User: What is the target, and where does the antibody Fv sit on it?
Target sequence: MEYKVARVDQVEPGSCLAVNAGDFELVLFCHADGSYSALEDCCSHADVQLSLGTFENGEIECVAHGARFDARTGKALCMPAVKAVASYQVKIVDQDIFIVLPN
Starting design: VH: EVKLLESGGGLVQPGGSQKLSCAASGFPFGYFHMSWVRQAPGKGLEWIGEIRSYGGDTNYTPSLKDKFIISRDNAKNTLYLQMSKVRSEDTALYYCARRLFGSPKYWGQGTTLTVSS VL: DIVMTQAAFSNPVTLGTSASISCRSSKSVSPSDPYSLLYWYLQKPGQSPQLLIYQYSNRASGVPDRFSSSGSGTDFTLRISRVEAEDVGVYYCAQKYLVLLTFGGGTKLEIK

Modelled complex:
Amino acid sequence: MEYKVARVDQVEPGSCLAVNAGDFELVLFCHADGSYSALEDCCSHADVQLSLGTFENGEIECVAHGARFDARTGKALCMPAVKAVASYQVKIVDQDIFIVLPN
Amino acid sequence: EVKLLESGGGLVQPGGSQKLSCAASGFPFGYFHMSWVRQAPGKGLEWIGEIRSYGGDTNYTPSLKDKFIISRDNAKNTLYLQMSKVRSEDTALYYCARRLFGSPKYWGQGTTLTVSS
Amino acid sequence: DIVMTQAAFSNPVTLGTSASISCRSSKSVSPSDPYSLLYWYLQKPGQSPQLLIYQYSNRASGVPDRFSSSGSGTDFTLRISRVEAEDVGVYYCAQKYLVLLTFGGGTKLEIK
Repeated sequence: MEYKVARVDQVEPGSCLAVNAGDFELVLFCHADGSYSALEDCCSHADVQLSLGTFENGEIECVAHGARFDARTGKALCMPAVKAVASYQVKIVDQDIFIVLPN
Repeated sequence: EVKLLESGGGLVQPGGSQKLSCAASGFPFGYFHMSWVRQAPGKGLEWIGEIRSYGGDTNYTPSLKDKFIISRDNAKNTLYLQMSKVRSEDTALYYCARRLFGSPKYWGQGTTLTVSS
Repeated sequence: DIVMTQAAFSNPVTLGTSASISCRSSKSVSPSDPYSLLYWYLQKPGQSPQLLIYQYSNRASGVPDRFSSSGSGTDFTLRISRVEAEDVGVYYCAQKYLVLLTFGGGTKLEIK
């Protein structure tokens, strides 16, 4: 299933945006190089929205305890984060940003 | 359509054990956090706890954590609640719920556990 | 532990008028705080609970705009304008603090 979640002008390079796709709560990242990635918007450690954290150098840091994740893969990068967060494929069609989700 | 169907209630002796099940359908079960909530007869809602979608980590209301074990089988689309050392105060309707926006959003109709005296 | 306190009964209301349901939390919270979130639920007679308001003031899908939530600190209010017969039931507030969710005791809305 592909869901339109944003337009390209809604998120600037180096920024992230909380988006919803059906019942999926996600964070969309626009990387410095203009590419996109998407993760579940829930820190695996503290159950706080990742989109409220700090996005720098391809990494998202949870506001609660400083757990850091790779913004492309969702891989946990340091303690206290131990478990990855889910990542999702992003597709761009013209000016529209889509996320590919399971049925 | 999200569907949640609880089962495994019934009559249990004090001090005994019981395992409740929740069959889920209409959504990709493994991708969602799931909760158990109970309601004693004539009483309010009490959050028991939750299990996360991808880690299997659980969180419980602190006063209940030694009584309950929440687990899931993503291959069977089933959520479980194991309870031990049941007492009369555990008599309740037990709801399975799927989380959205940080709290239970979709609820089953519940299954009733009755602890005899 | 967080305690959410509600009166067991609201003042009875006439259909078409407004009702207010109060909730007090033992933990002071702010709508700007990402760690603590407030929710409202309705349980109609014989039904499972229904989410009305999530994360302080957002109405869940399908919830009419006559439902609104306000408050901060320890005191919160659900307001129902133009009360209808279908609004009868028990209203629960709930607070999510990090991973923990705590329900209030519930307030029964009565129609005159």

Expert: It is the ferredoxin subunit of a non-heme iron oxygenase from Bdellovibrionota. The site is mostly loops and strands, mixing charged residues such as Asp23, Glu40, Asp47 and Lys83 with nonpolar ones such as Phe24, Val48 and Pro102. Numbering runs sequentially along each chain, without an antibody scheme. All structures and effects on binding here are computed predictions, not measurements.

User: What happens with heavy-chain Phe32Arg/Tyr54Thr and light-chain Tyr35Leu together?

Expert: This design is predicted to bind far more weakly than the start. Originally, heavy-chain Phe32 rests against target Asp23 and Phe24, heavy-chain Tyr54 only grazes the target, and light-chain Tyr35 hydrogen-bonds to the target's Val63 backbone. The variant has no reliable placement, and no single substitution can be blamed.

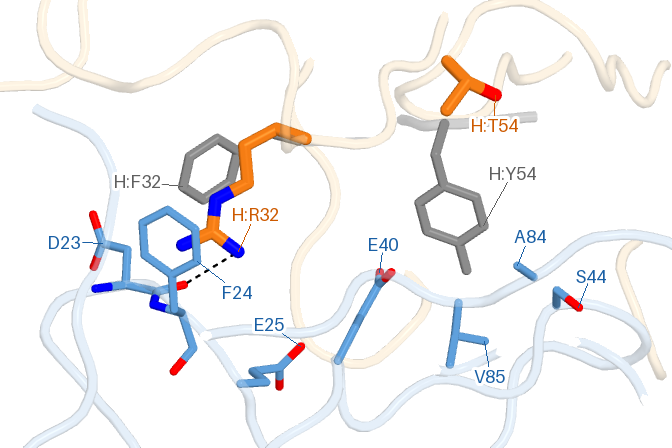
Heavy-chain Phe32Arg/Tyr54Thr near target Asp23, Phe24, Glu40 and Val85, with old side chains gray, new ones orange and target residues blue. Only one of the repeated predictions is pictured each time, with dashes for its possible hydrogen bonds; a bond that most other predictions lack is treated as absent in the text.

User: And heavy-chain Arg52Tyr, in CDR-H2?

Expert: It comes out far behind the start in the prediction. Arg52 lies against target Ser44, whereas with tyrosine the docking becomes uncertain. This part of the target is acidic, so a flexible, positive side chain plausibly suits it better than a neutral ring.

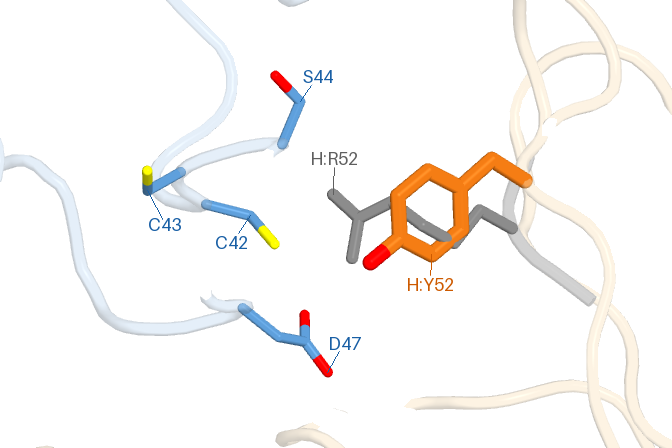
Heavy-chain Arg52Tyr beside target Cys42, Cys43, Ser44 and Asp47.

User: What about light-chain Tyr35Val, in CDR-L1?

Expert: The substitution is predicted to be beneficial, and this becomes the best design so far. Valine gives up tyrosine's hydrogen bond to the target's Val63 backbone, but keeps contact with Ala64 and adds Val48. A compact hydrophobic group seems to fit this nonpolar patch well enough to repay the lost bond.

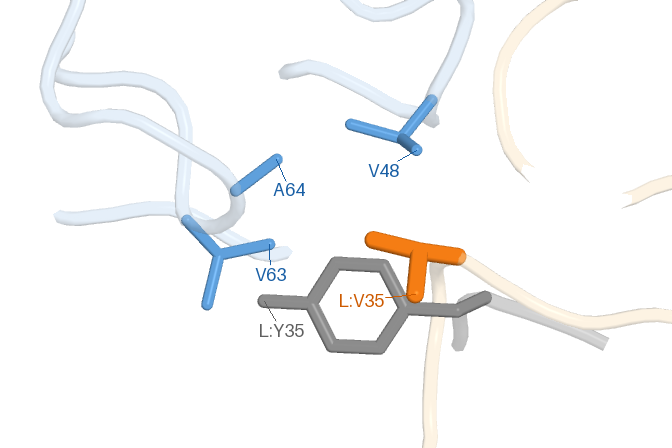
Light-chain Tyr35Val with target Val48, Val63 and Ala64.

User: How does light-chain Val35Asn compare with that?

Expert: Binding is predicted to be weaker, so valine stays. Asparagine hardly reaches target Val48 and Ala64. Light-chain Pro34 picks up Val48, but light-chain Val99 loses target Asp47. Asparagine is close to valine in size, which suggests that nonpolar character matters here too.

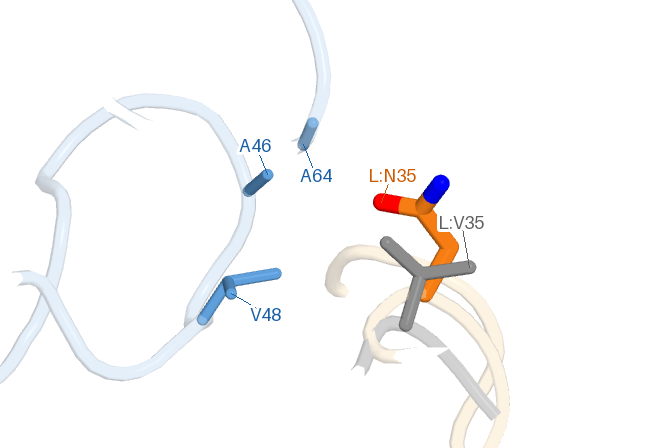
Light-chain Val35Asn near target Ala46, Val48 and Ala64.

User: What do heavy-chain Thr58Val and light-chain Val99Ala do together?

Expert: They come out ahead in the prediction, and both are carried forward. Heavy-chain position 58 has no lasting target contact with either residue, while light-chain Ala99 touches target Asp47 as valine does. Light-chain Lys96 gains a hydrogen bond to the Asp47 backbone, and heavy-chain His33 loses one to target Glu40. The smaller alanine may let CDR-L3 settle closer, but the two substitutions' effects cannot be separated.

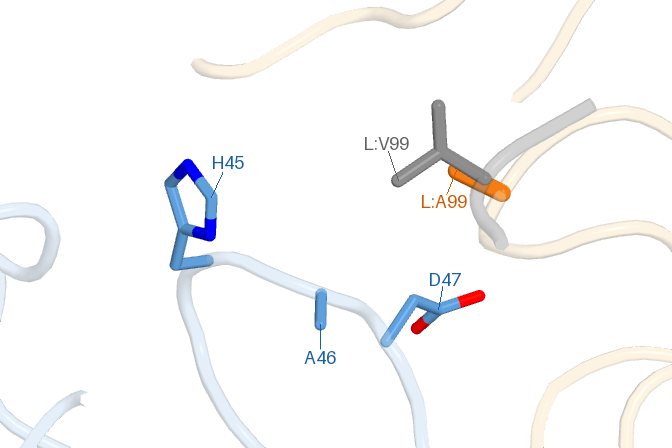
Light-chain Val99Ala beside target His45, Ala46 and Asp47.

User: And light-chain Val29Ala/Ser32Gly/Leu98Phe?

Expert: This design is predicted to bind more tightly and takes over as the best so far. Where Leu98 meets target Ala46, the broader phenylalanine ring also reaches His65. Positions 29 and 32 make no consistent target contact before or after. The added packing is a plausible cause, though the other substitutions could help by altering the shape of CDR-L1.

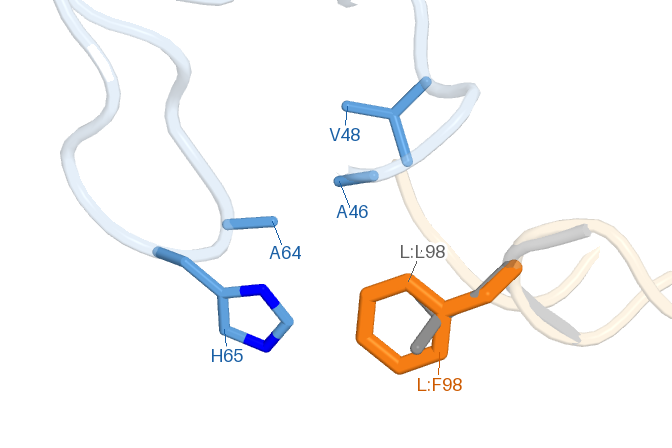
Light-chain Leu98Phe among target Ala46, Val48, Ala64 and His65.

User: What is the effect of heavy-chain Tyr106Leu, in CDR-H3?

Expert: It is predicted to be deleterious relative to the best design so far. Tyr106 both leans on target Asp23 and hydrogen-bonds to it. Leucine, shorter and without a hydroxyl, does neither. A new hydrogen bond from heavy-chain Ser53 to target Glu40 apparently fails to compensate.

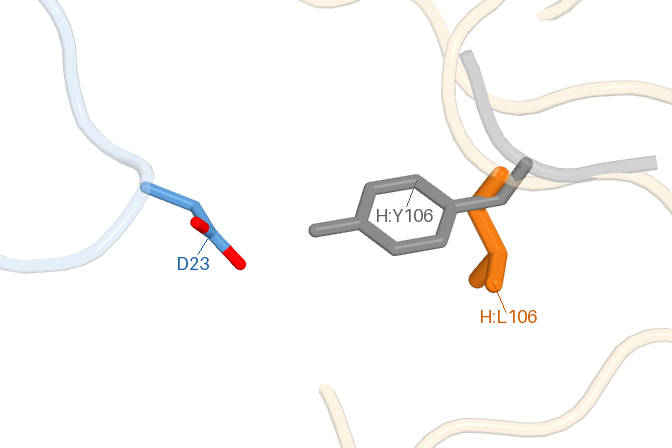
Heavy-chain Tyr106Leu with target Asp23.

User: How does heavy-chain Tyr31Glu, in CDR-H1, fare?

Expert: It falls behind the best design so far in the prediction. Tyr31 nestles against target Phe24, Tyr88 and Pro102. Glutamate still touches Phe24 and Pro102, and hydrogen-bonds to Tyr88. An aromatic face probably suits this cluster of rings better than a charge that must shed water to enter it.

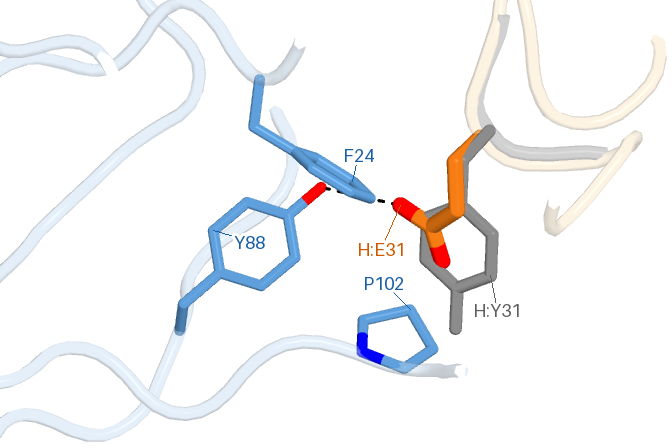
Heavy-chain Tyr31Glu among target Phe24, Tyr88 and Pro102.

User: What about heavy-chain Arg98His/Tyr106His?

Expert: The pair is predicted to be severely damaging. Arg98 forms a salt bridge with target Asp23, and Tyr106 hydrogen-bonds to it, but both histidines merely brush it. Heavy-chain Leu100 also loses target Glu25. Histidine is shorter than either residue and mostly uncharged at neutral pH, which likely leaves Asp23 poorly partnered.

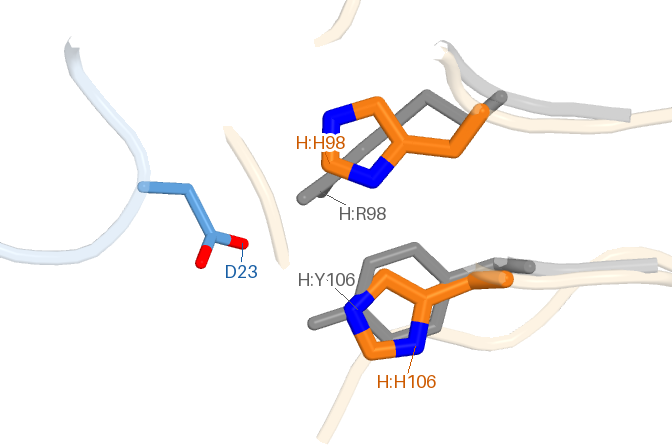
Heavy-chain Arg98His/Tyr106His around target Asp23.

User: And heavy-chain Asp57Tyr, in CDR-H2?

Expert: This is predicted to bind more weakly than the best design so far. Tyrosine keeps aspartate's contact with target Lys83 but cannot form its salt bridge. Heavy-chain Arg52 gains a salt bridge with target Asp47, yet the net loss suggests that a negative charge opposite Lys83 is worth keeping.

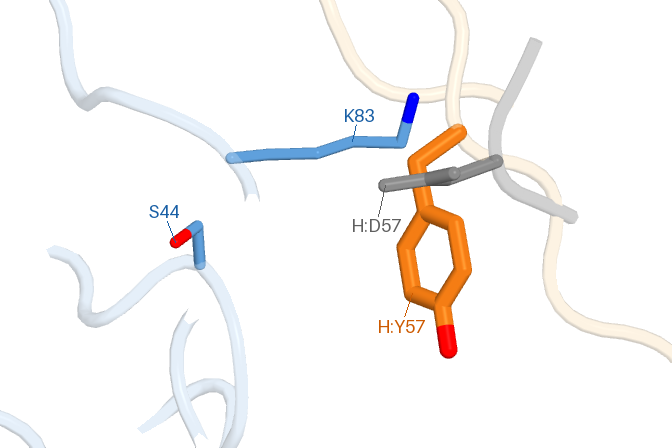
Heavy-chain Asp57Tyr near target Ser44 and Lys83.

User: What comes of heavy-chain Phe32Tyr/Arg52Glu with light-chain Lys96Trp?

Expert: The prediction puts this design far behind. In the best design so far, heavy-chain Arg52 pairs with target Glu40, light-chain Lys96 pairs with target Asp47, and heavy-chain Phe32 contacts target Asp23 and Phe24. The variant yields no dependable binding mode. Reversing one positive charge and removing another against an acidic surface is a likely cause, though individual contributions are unknown.

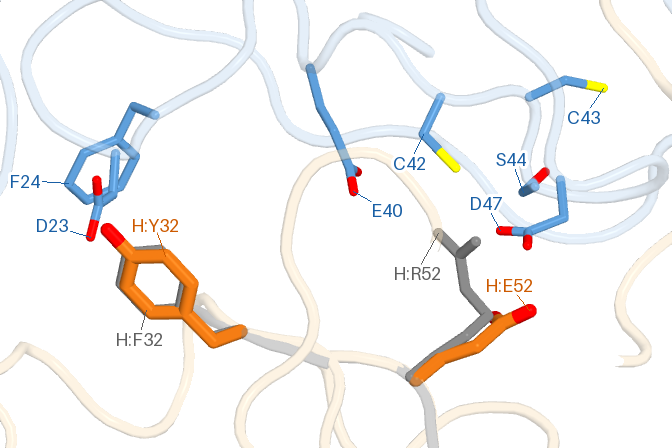
Heavy-chain Phe32Tyr/Arg52Glu, laid onto the earlier design's pose, near target Asp23, Phe24, Glu40, Ser44 and Asp47.

User: What does heavy-chain Tyr54Leu do?

Expert: It is predicted to be neutral, and the best design so far keeps its tyrosine. Tyr54 now lies against target Val85 and Ala86, while leucine only skims Ala86. Losing that packing makes little difference, so it probably contributes little.

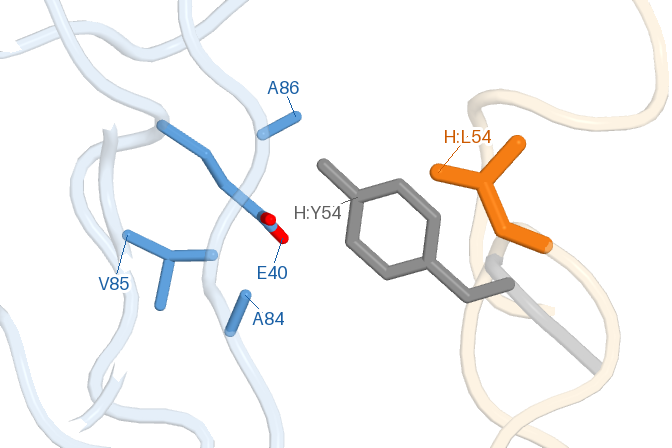
Heavy-chain Tyr54Leu near target Glu40, Ala84, Val85 and Ala86.

User: And heavy-chain Pro28Val with light-chain Phe98Leu/Ala99Arg?

Expert: Much weaker binding is predicted. Beforehand, heavy-chain Pro28 sits against target Phe24, Pro102 and Asn103, light-chain Phe98 against target Ala46 and His65, and light-chain Ala99 against target Asp47. Afterwards, the antibody cannot be placed with confidence. Earlier designs dock with Leu98, so suspicion falls more on losing the rigid proline or crowding position 99, despite arginine's complementary charge.

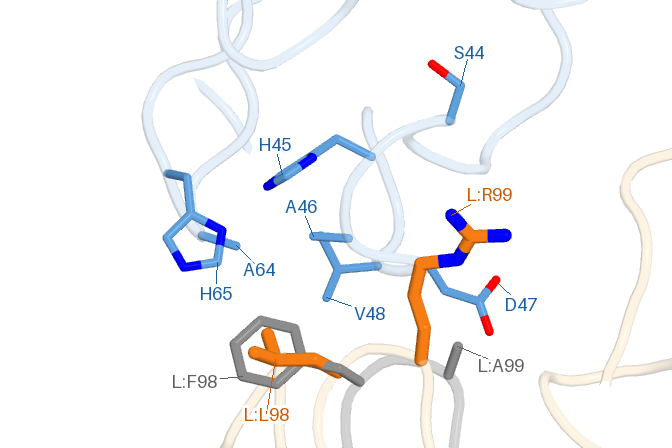
Light-chain Phe98Leu/Ala99Arg near target Ala46, Asp47 and His65.

User: How about heavy-chain Tyr31Gln/Asp57Ser with light-chain Lys96His?

Expert: Together they are predicted to be strongly deleterious. They remove the ring facing target Phe24, Tyr88 and Pro102, the acid paired with target Lys83, and the lysine holding target Asp47. No trustworthy arrangement emerges for the variant. Losses at these separate points may add up, but their shares are unclear.

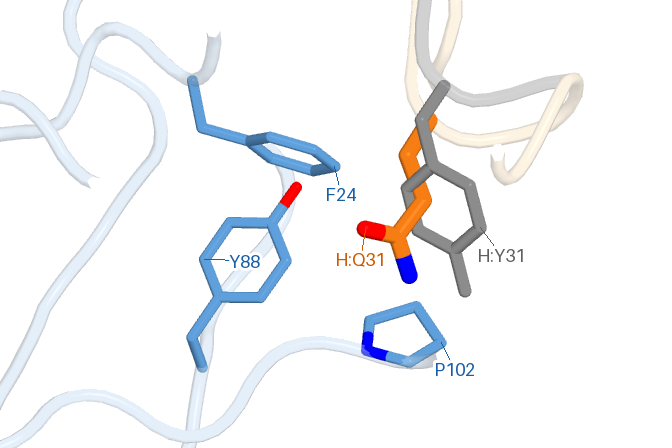
Heavy-chain Tyr31Gln with target Phe24, Tyr88 and Pro102.

User: What happens with heavy-chain Arg98Gly, in CDR-H3?

Expert: It is predicted to bind far more weakly than the best design so far. Glycine has no side chain to replace arginine's packing and salt bridge with target Asp23, and the docking becomes uncertain. Together with the histidine pair, this points to Arg98 as an anchor, although glycine may also loosen the loop.

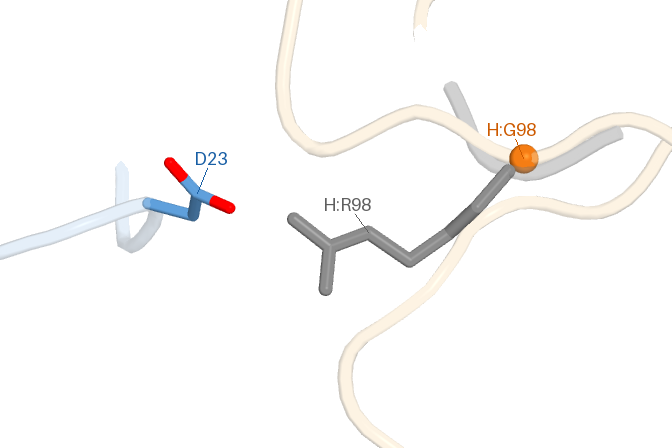
Heavy-chain Arg98Gly, laid onto the earlier design's pose, beside target Asp23.

User: Which design is best overall?

Expert: It is the one combining heavy-chain Thr58Val with light-chain Val29Ala/Ser32Gly/Tyr35Val/Leu98Phe/Val99Ala. It comes out far ahead of the start in the prediction, with a confidently modelled interface.
Final design: VH: EVKLLESGGGLVQPGGSQKLSCAASGFPFGYFHMSWVRQAPGKGLEWIGEIRSYGGDVNYTPSLKDKFIISRDNAKNTLYLQMSKVRSEDTALYYCARRLFGSPKYWGQGTTLTVSS VL: DIVMTQAAFSNPVTLGTSASISCRSSKSASPGDPVSLLYWYLQKPGQSPQLLIYQYSNRASGVPDRFSSSGSGTDFTLRISRVEAEDVGVYYCAQKYFALLTFGGGTKLEIK

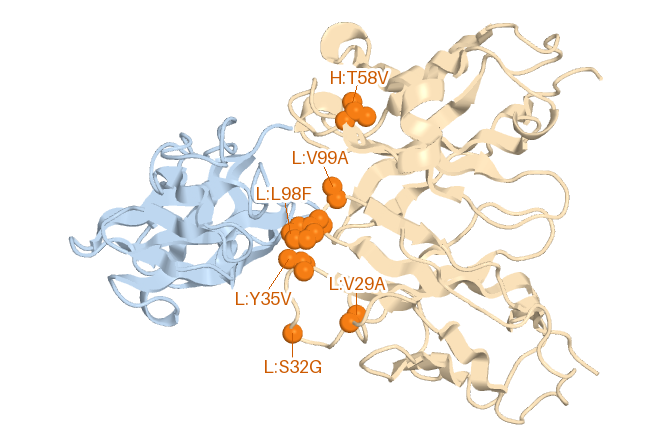
The whole final complex, with the target pale blue, the binder pale orange and side chains that differ from the start as orange spheres.

User: What does this target want from a binder?

Expert: The predictions favor complementary charges and hydrogen bonds: heavy-chain Arg98 and Tyr106 at target Asp23, heavy-chain Arg52 at target Glu40, and heavy-chain Asp57 at target Lys83. Light-chain Lys96 and heavy-chain Arg99 pair with target Asp47, though neither is changed on its own.

On the nonpolar patches, they favor an aromatic ring at heavy-chain 31, alongside Pro28 and Phe32, and a compact hydrophobic residue at light-chain 35 against target Val48. Phenylalanine at light-chain 98 and alanine at 99 also appear suitable, but their support comes only from combined substitutions. Heavy-chain 54 tolerates leucine.

The changes to avoid, on these predictions, are removing the charged partners, losing the tyrosine at target Asp23, and putting glutamate at heavy-chain 31 or asparagine at light-chain 35, where the target offers largely nonpolar surfaces.